# Shaping a nanobody against a CoA-binding domain

The target is a CoA-binding domain-containing protein, and the sequence used here may be just one domain of it.

Target sequence: MKTLVIGATTNKERYAYKAIHSLVDKSHQVVAIGVKPGMALDVIIETEKLPFKGIDTVTLYINPKVQQEYYEYIVSLHPRRVIFNPGTENPEFYSILEKNNIQYEVACTLVLLATNQY

The binder is a nanobody (VHH) of 122 residues.

Starting sequence: EVQLVESGGGLVQPGGSLRLSCAASGFTDEIIEMAWYRQAPGKGRELVAGIFDTGYITYADSVKGRFTISRDNAKNTLYLQMNSLRPEDTAVYYCAALVWIRSGRPRAKLYWGQGTLVTVSS

The two are predicted to dock like this:
Amino acid sequence: MKTLVIGATTNKERYAYKAIHSLVDKSHQVVAIGVKPGMALDVIIETEKLPFKGIDTVTLYINPKVQQEYYEYIVSLHPRRVIFNPGTENPEFYSILEKNNIQYEVACTLVLLATNQY
Amino acid sequence: EVQLVESGGGLVQPGGSLRLSCAASGFTDEIIEMAWYRQAPGKGRELVAGIFDTGYITYADSVKGRFTISRDNAKNTLYLQMNSLRPEDTAVYYCAALVWIRSGRPRAKLYWGQGTLVTVSS
Repeated sequence: MKTLVIGATTNKERYAYKAIHSLVDKSHQVVAIGVKPGMALDVIIETEKLPFKGIDTVTLYINPKVQQEYYEYIVSLHPRRVIFNPGTENPEFYSILEKNNIQYEVACTLVLLATNQY
Repeated sequence: EVQLVESGGGLVQPGGSLRLSCAASGFTDEIIEMAWYRQAPGKGRELVAGIFDTGYITYADSVKGRFTISRDNAKNTLYLQMNSLRPEDTAVYYCAALVWIRSGRPRAKLYWGQGTLVTVSS
């Protein structure tokens, strides 16, 4: 399953980094967008909203205010689902996703991967 | 050796209260989250409440306002205060710890306790 991680970082202490590591360890394809360029494992962190194709899942590690800049972009990717990790919950975005027939989950990506529910 | 040991389960009448405890020992790696899950007969295991190393707390909608999760870091013990219990809260309650393993290939691993039974019945 191809996953876009938004809020990616090279900081190994951040949940987004751990998520990229766990996704790769579980053999998922990963693309990443973050504020600063770099690499998490062998995944390049892009700083621009690239038109990635075939995105199944978008997992969010950005707060609701930052998410506002991503509404149109994420909808344009037409993912099957968007995951709202702890601290990223956004009822406004839930409404937008529902209007565009995009599923969402409020869940910890690391837990979903660790329980084989991803 | 890593262990999670739950206690405090039992039989209680509707509207009653119970306090679950989970003693954690043997963890040398970073604990990212500690959480309570439950599994009712014939159903899948579901998240009840979690507390993250950042202090962030989450609850399942079905328990908000009735259950309170907390952690005593000095005792390395996780708690679940369950008030206003209902028959649908009947389940085996599991303590879980999400750990970031740094040795070898770094990875997330979820550790489980053995569970403690809570029965809410007249």

Numbering runs sequentially along each chain and follows no antibody scheme. The site on the target combines helix residues (Tyr15, Lys18, His21, Ser22, Asp25, Leu110, Val111, Ala114, Thr115) with loop residues (Glu13, Pro86, Gly87, Glu89, Cys108).

All structures and outcomes here are computer predictions, unconfirmed by experiment. Each candidate changes the binder and is compared with the baseline, the best design up to that point.

## 1. I32L

Binder Ile32, in CDR1, rests against target Tyr15 and hydrogen-bonds to it through the backbone. What happens when it becomes its isomer, leucine?

The candidate is predicted to bind more tightly and becomes the baseline. Leu32 keeps both interactions and also reaches target Lys18. Moving the side chain's branch outward probably improves the fit.

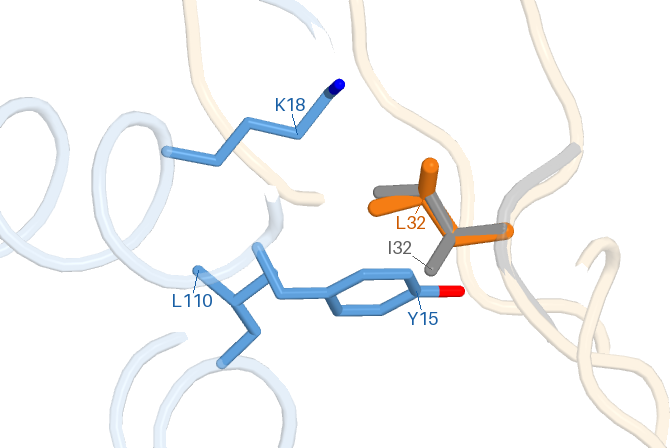
I32L beside target Tyr15, Lys18 and Leu110, with the old side chain gray, the new one orange and target residues blue. Dashes in these pictures mark polar contacts in a single prediction; some don't hold up in repeat predictions, and the text doesn't count them.

## 2. Y56F

In CDR2, binder Tyr56 lies against target Pro86 and Gly87, with hydrogen bonds to Glu89 and the Gly87 backbone. Does removing its hydroxyl matter?

Predicted binding is about the same, so the baseline stays. Phe56 loses the hydrogen bonds but still covers Pro86 and Gly87, while binder Phe52 gains contact with target Cys108. The hydroxyl seems to add little overall.

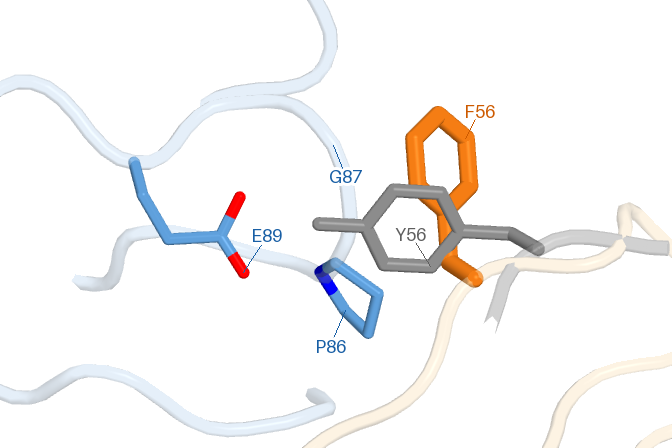
Y56F beside target Pro86, Gly87 and Glu89.

## 3. D53S/L110M

Binder Asp53, in CDR2, touches and hydrogen-bonds to target Tyr15. The binder's own Leu110, in CDR3, only grazes target Val111, Ala114 and Thr115. How do serine and methionine compare?

Together they are predicted to bind more tightly, and both enter the baseline. Ser53 hydrogen-bonds to Tyr15 through both side chain and backbone, and Met110 settles against Val111 and Thr115. A small polar group may suit the first spot and a longer, flexible chain the second, but their contributions cannot be separated.

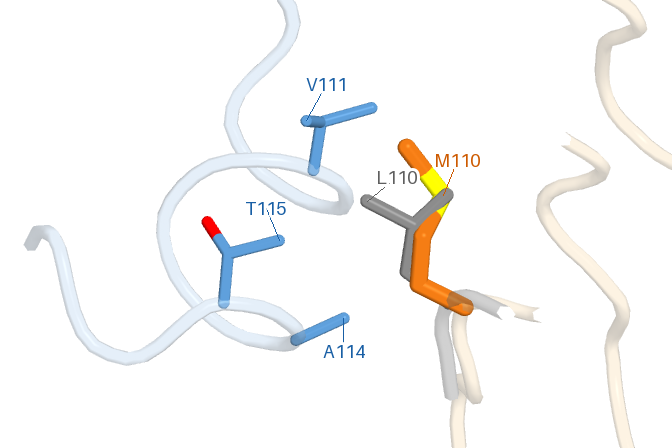
Binder change L110M beside target Val111, Ala114 and Thr115.

## 4. W100D

Binder Trp100, in CDR3, lies across target Lys18 and His21. What does an aspartate do next to that lysine?

This candidate is predicted to bind far more weakly and is dropped. Asp100 touches Lys18 and forms a salt bridge with it, but loses His21, as does binder Pro106. Binder Arg107 picks up contacts with target His21 and Asp25. These gains apparently cannot replace tryptophan's broad ring surface.

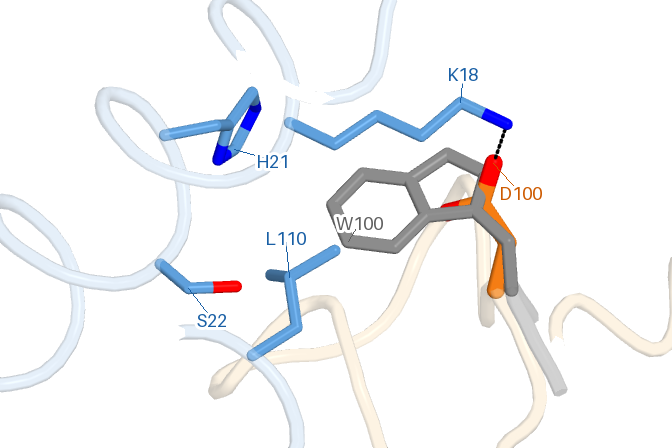
W100D beside target Lys18, His21, Ser22 and Leu110.

## 5. Y56S/L98I

Binder Tyr56 contacts target Pro86, Gly87 and Glu89, while binder Leu98, in CDR3, sits against target Leu110 and Val111. What follows from shrinking the first and reshaping the second?

The pair is predicted to bind far more weakly, and the baseline holds. No reliable bound arrangement emerges, so new contacts cannot be read. The missing ring, isoleucine's branch near the backbone, or both could be responsible.

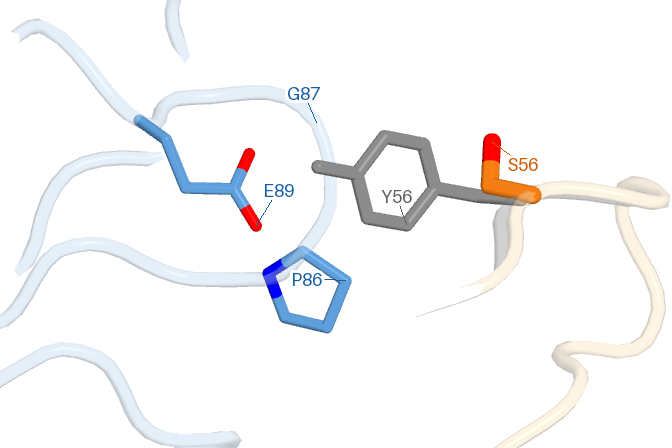
Y56S laid onto the baseline's pose, beside target Pro86, Gly87 and Glu89.

## 6. Y56L

Binder Tyr56 spreads over target Pro86 and Gly87 and hydrogen-bonds to Glu89. How does a leucine, with no ring, fare here?

Predicted binding is essentially unchanged, and tyrosine stays. Leu56 touches only Pro86, which binder Thr58 now also meets, and binder Arg102 loses its salt bridge to target Glu13. An aromatic ring appears dispensable here, perhaps because Thr58 shares the packing.

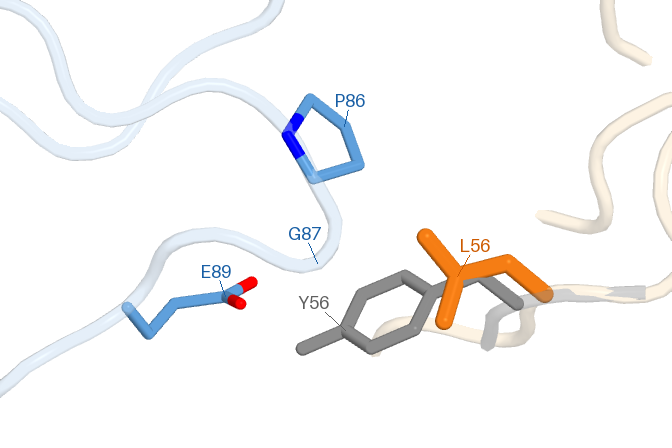
Y56L beside target Pro86, Gly87 and Glu89.

## 7. Y56M

What if methionine takes the place of binder Tyr56 against target Pro86, Gly87 and Glu89?

The design is predicted to bind more weakly and is set aside. Met56 keeps Pro86 and Gly87 but loses Glu89, and binder Arg105 no longer presses against target Asp25. Phenylalanine and leucine also gave up Glu89 without penalty, so the local contacts do not explain the result. Ordering a flexible chain may carry a cost.

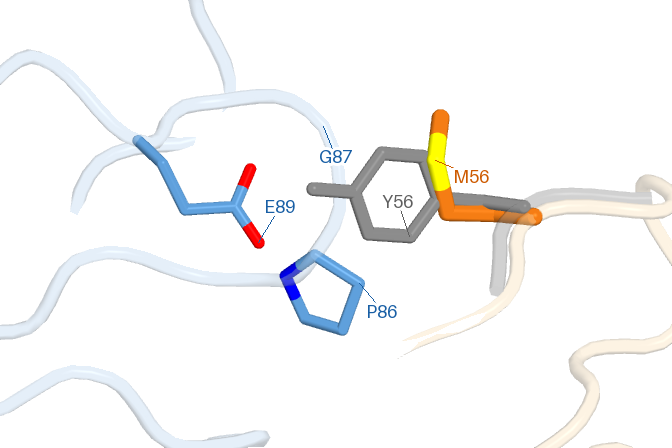
Y56M beside target Pro86, Gly87 and Glu89.

## 8. F52W/W100L

Binder Phe52, in CDR2, nestles among target Tyr15, Pro86 and Cys108, and binder Trp100 covers target Lys18 and His21. What comes of enlarging one and shrinking the other?

The candidate is predicted to bind far more weakly, so neither change is kept. Its placement on the target is uncertain. Tryptophan may crowd position 52, or leucine may cover too little at position 100.

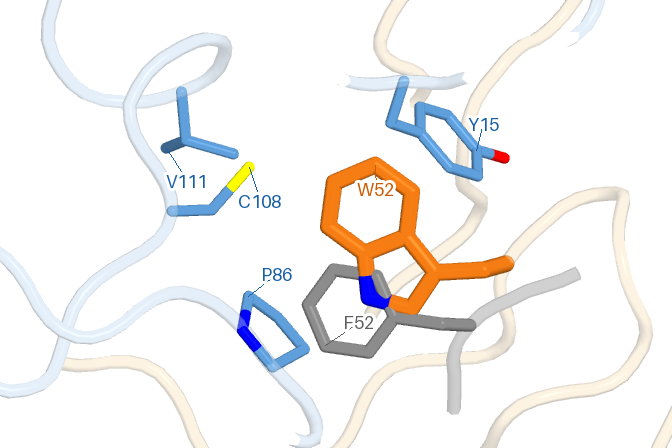
F52W beside target Tyr15, Pro86, Cys108 and Val111.

## 9. L98H

Binder Leu98 meets target Leu110 and Val111. How does histidine behave in its place?

With histidine, the nanobody is predicted to bind far more weakly, and leucine remains. There is no dependable model of the complex to inspect, but a polar ring is plausibly a poor partner for these hydrophobic side chains.

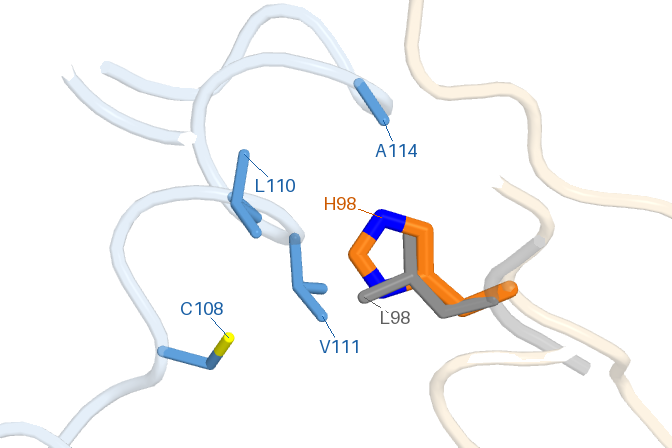
L98H beside target Cys108, Leu110, Val111 and Ala114.

## 10. R105T/A108S

In CDR3, binder Arg105 leans on target Asp25 and forms a salt bridge with it. Binder Ala108 just brushes target Ser22, Leu110 and Ala114. What do small hydroxyl-bearing residues do at both positions?

The result is predicted to bind more weakly, leaving the baseline in place. Thr105 still touches Asp25 but cannot pair with its charge. Ser108 contacts target Leu110 and hydrogen-bonds to its backbone. The lost salt bridge may outweigh that gain, though neither change is tested alone.

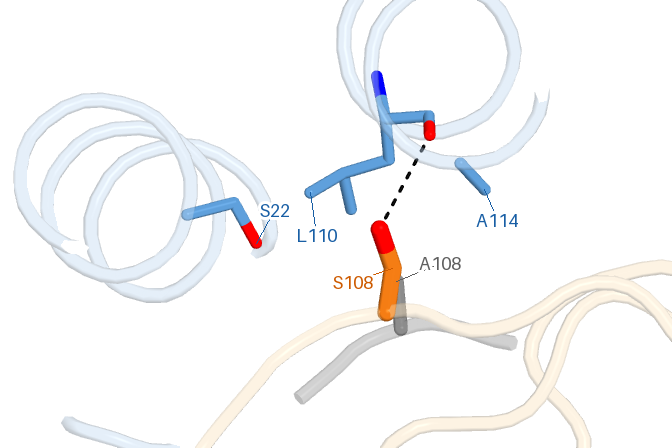
A108S beside target Ser22, Leu110 and Ala114.

## 11. F52L/Y56H

Binder Phe52 touches target Tyr15, Pro86 and Cys108, and binder Tyr56 touches target Pro86, Gly87 and Glu89. What happens when both CDR2 residues get smaller?

This candidate is predicted to bind more tightly and becomes the baseline. Leu52 retains Tyr15 and Pro86 but releases Cys108. His56 stays on Pro86 and Gly87, trading the hydrogen bond to Glu89 for one to the Gly87 backbone. The smaller pair may fit this target loop better, although neither change can claim the credit alone.

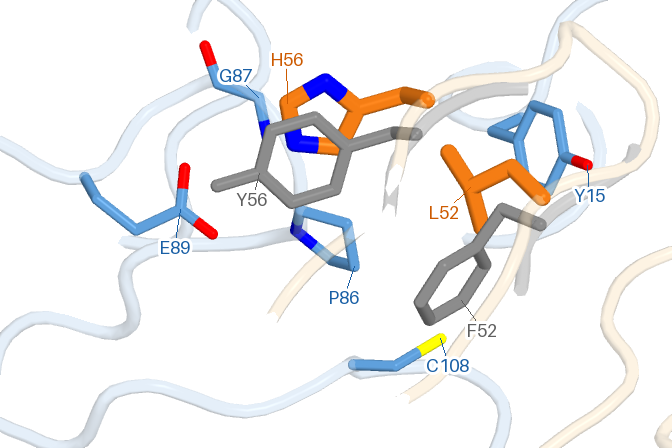
F52L/Y56H beside target Tyr15, Pro86, Gly87, Glu89 and Cys108.

## 12. S53M/W100L

Binder Ser53 hydrogen-bonds to target Tyr15, and binder Trp100 rests on target Lys18 and His21. How do methionine and leucine serve in these roles?

The combination is predicted to bind far more weakly and is discarded. The binder cannot be placed with confidence. W100L also appears in candidate 8, which casts suspicion on it, but losing the serine hydroxyl could contribute.

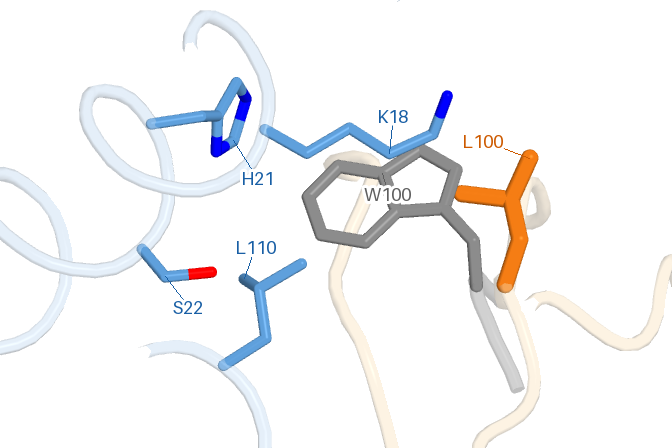
W100L laid onto the baseline's pose, beside target Lys18, His21, Ser22 and Leu110.

## 13. L32I/T58V

Binder Leu32 contacts target Tyr15 and Lys18, while binder Thr58, in CDR2, now hydrogen-bonds to target Glu89. What follows from restoring isoleucine and swapping threonine's hydroxyl for a methyl?

The design is predicted to bind far more weakly, and the baseline stands. Ile32 keeps Tyr15 but meets target Leu110 instead of Lys18. Val58 touches target Pro86 and cannot bond to Glu89. Binder His56 also loses its bond to target Gly87, and binder Met110 leaves target Val111 and Thr115. The result agrees with candidate 1, though the missing hydroxyl may matter too.

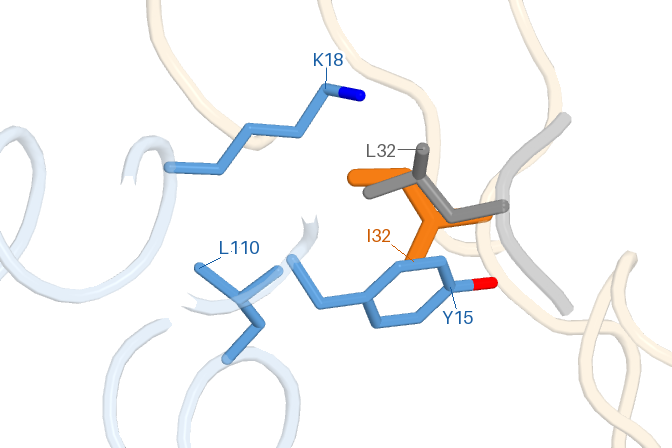
L32I beside target Tyr15, Lys18 and Leu110.

## 14. L52F/T54E

Binder Leu52 sits against target Tyr15 and Pro86, while its CDR2 neighbour Thr54 hardly reaches Tyr15. What if phenylalanine returns alongside a glutamate?

The pair is predicted to bind more weakly and is not carried forward. Phe52 regains target Cys108 and Glu54 hydrogen-bonds to Tyr15, but binder Ser53 loses its backbone bond to that tyrosine. The larger residues may unseat CDR2 even as they add contacts.

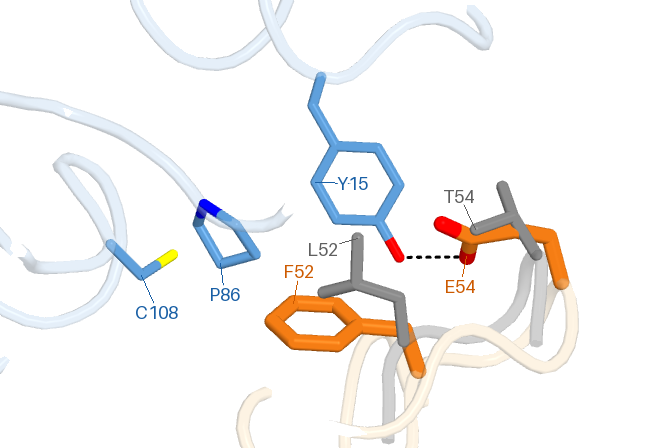
L52F/T54E beside target Tyr15, Pro86 and Cys108.

## 15. L52E

How does glutamate compare with binder Leu52 against target Tyr15 and Pro86?

The charged variant is predicted to bind far more weakly, so leucine stays. Glu52 touches the same residues, but binder Ser53 again loses its backbone bond to Tyr15. The likely additional cost is stripping water from a charge that finds no partner between these rings.

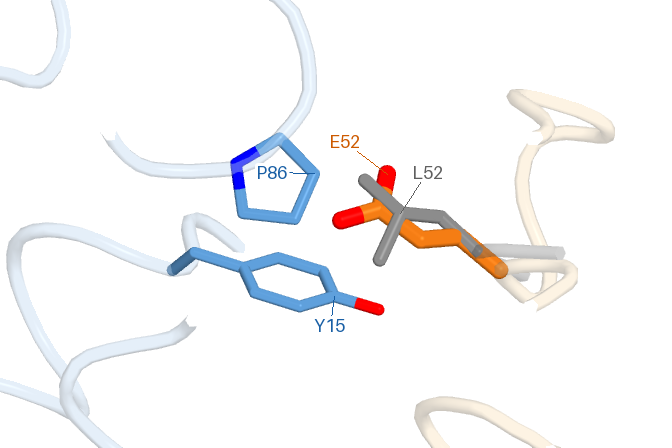
L52E beside target Tyr15 and Pro86.

## 16. L32F/W100Y

Binder Leu32 touches target Tyr15 and Lys18, and binder Trp100 touches target Lys18 and His21. What happens with a new ring at the first position and a smaller one at the second?

This candidate is predicted to bind far more weakly, and neither change is adopted. No trustworthy bound structure results. Phenylalanine may be too bulky, tyrosine may not stand in for tryptophan, or both.

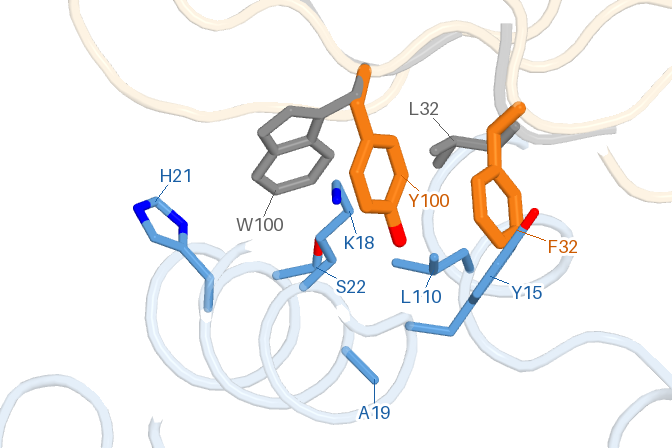
L32F/W100Y laid onto the baseline's pose, beside target Tyr15, Lys18, Ala19, His21, Ser22 and Leu110.

## The resulting design

The best design overall is candidate 11, which carries I32L/F52L/D53S/Y56H/L110M. It is predicted to bind far more tightly than the starting design, and its interface is modelled with confidence.

Final sequence: EVQLVESGGGLVQPGGSLRLSCAASGFTDEILEMAWYRQAPGKGRELVAGILSTGHITYADSVKGRFTISRDNAKNTLYLQMNSLRPEDTAVYYCAALVWIRSGRPRAKMYWGQGTLVTVSS

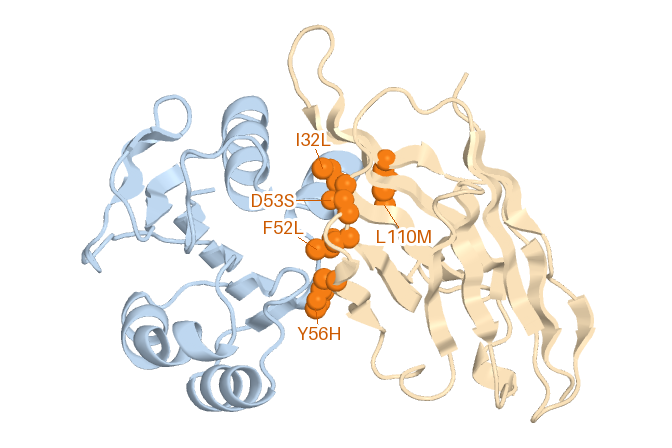
The whole final complex, with the target pale blue, the binder pale orange and side chains that differ from the start as orange spheres.

## What this target wants from a binder

Around target Tyr15, the predictions favor moderately sized hydrophobic residues backed by hydrogen bonds: binder Leu32, which also reaches target Lys18, along with binder Leu52 and Ser53. The gains with the latter two come only in paired changes.

Along the target's Pro86 to Glu89 loop, they favor binder His56 in combination with Leu52, with Thr58 bonding to target Glu89. Position 56 is fairly tolerant, since phenylalanine and leucine each roughly match tyrosine, though methionine falls short.

In CDR3, they favor the broad ring of Trp100 over target Lys18 and His21, and nonpolar Leu98 against target Leu110 and Val111. Paired changes also support binder Met110 against target Val111 and Thr115, and positively charged Arg105 opposite target Asp25.

The predictions argue against a negative charge at binder position 52, a polar ring at 98, and any of the tested designs that replace Trp100. They also caution against judging by added contacts alone, since a new salt bridge or hydrogen bond can accompany weaker predicted binding.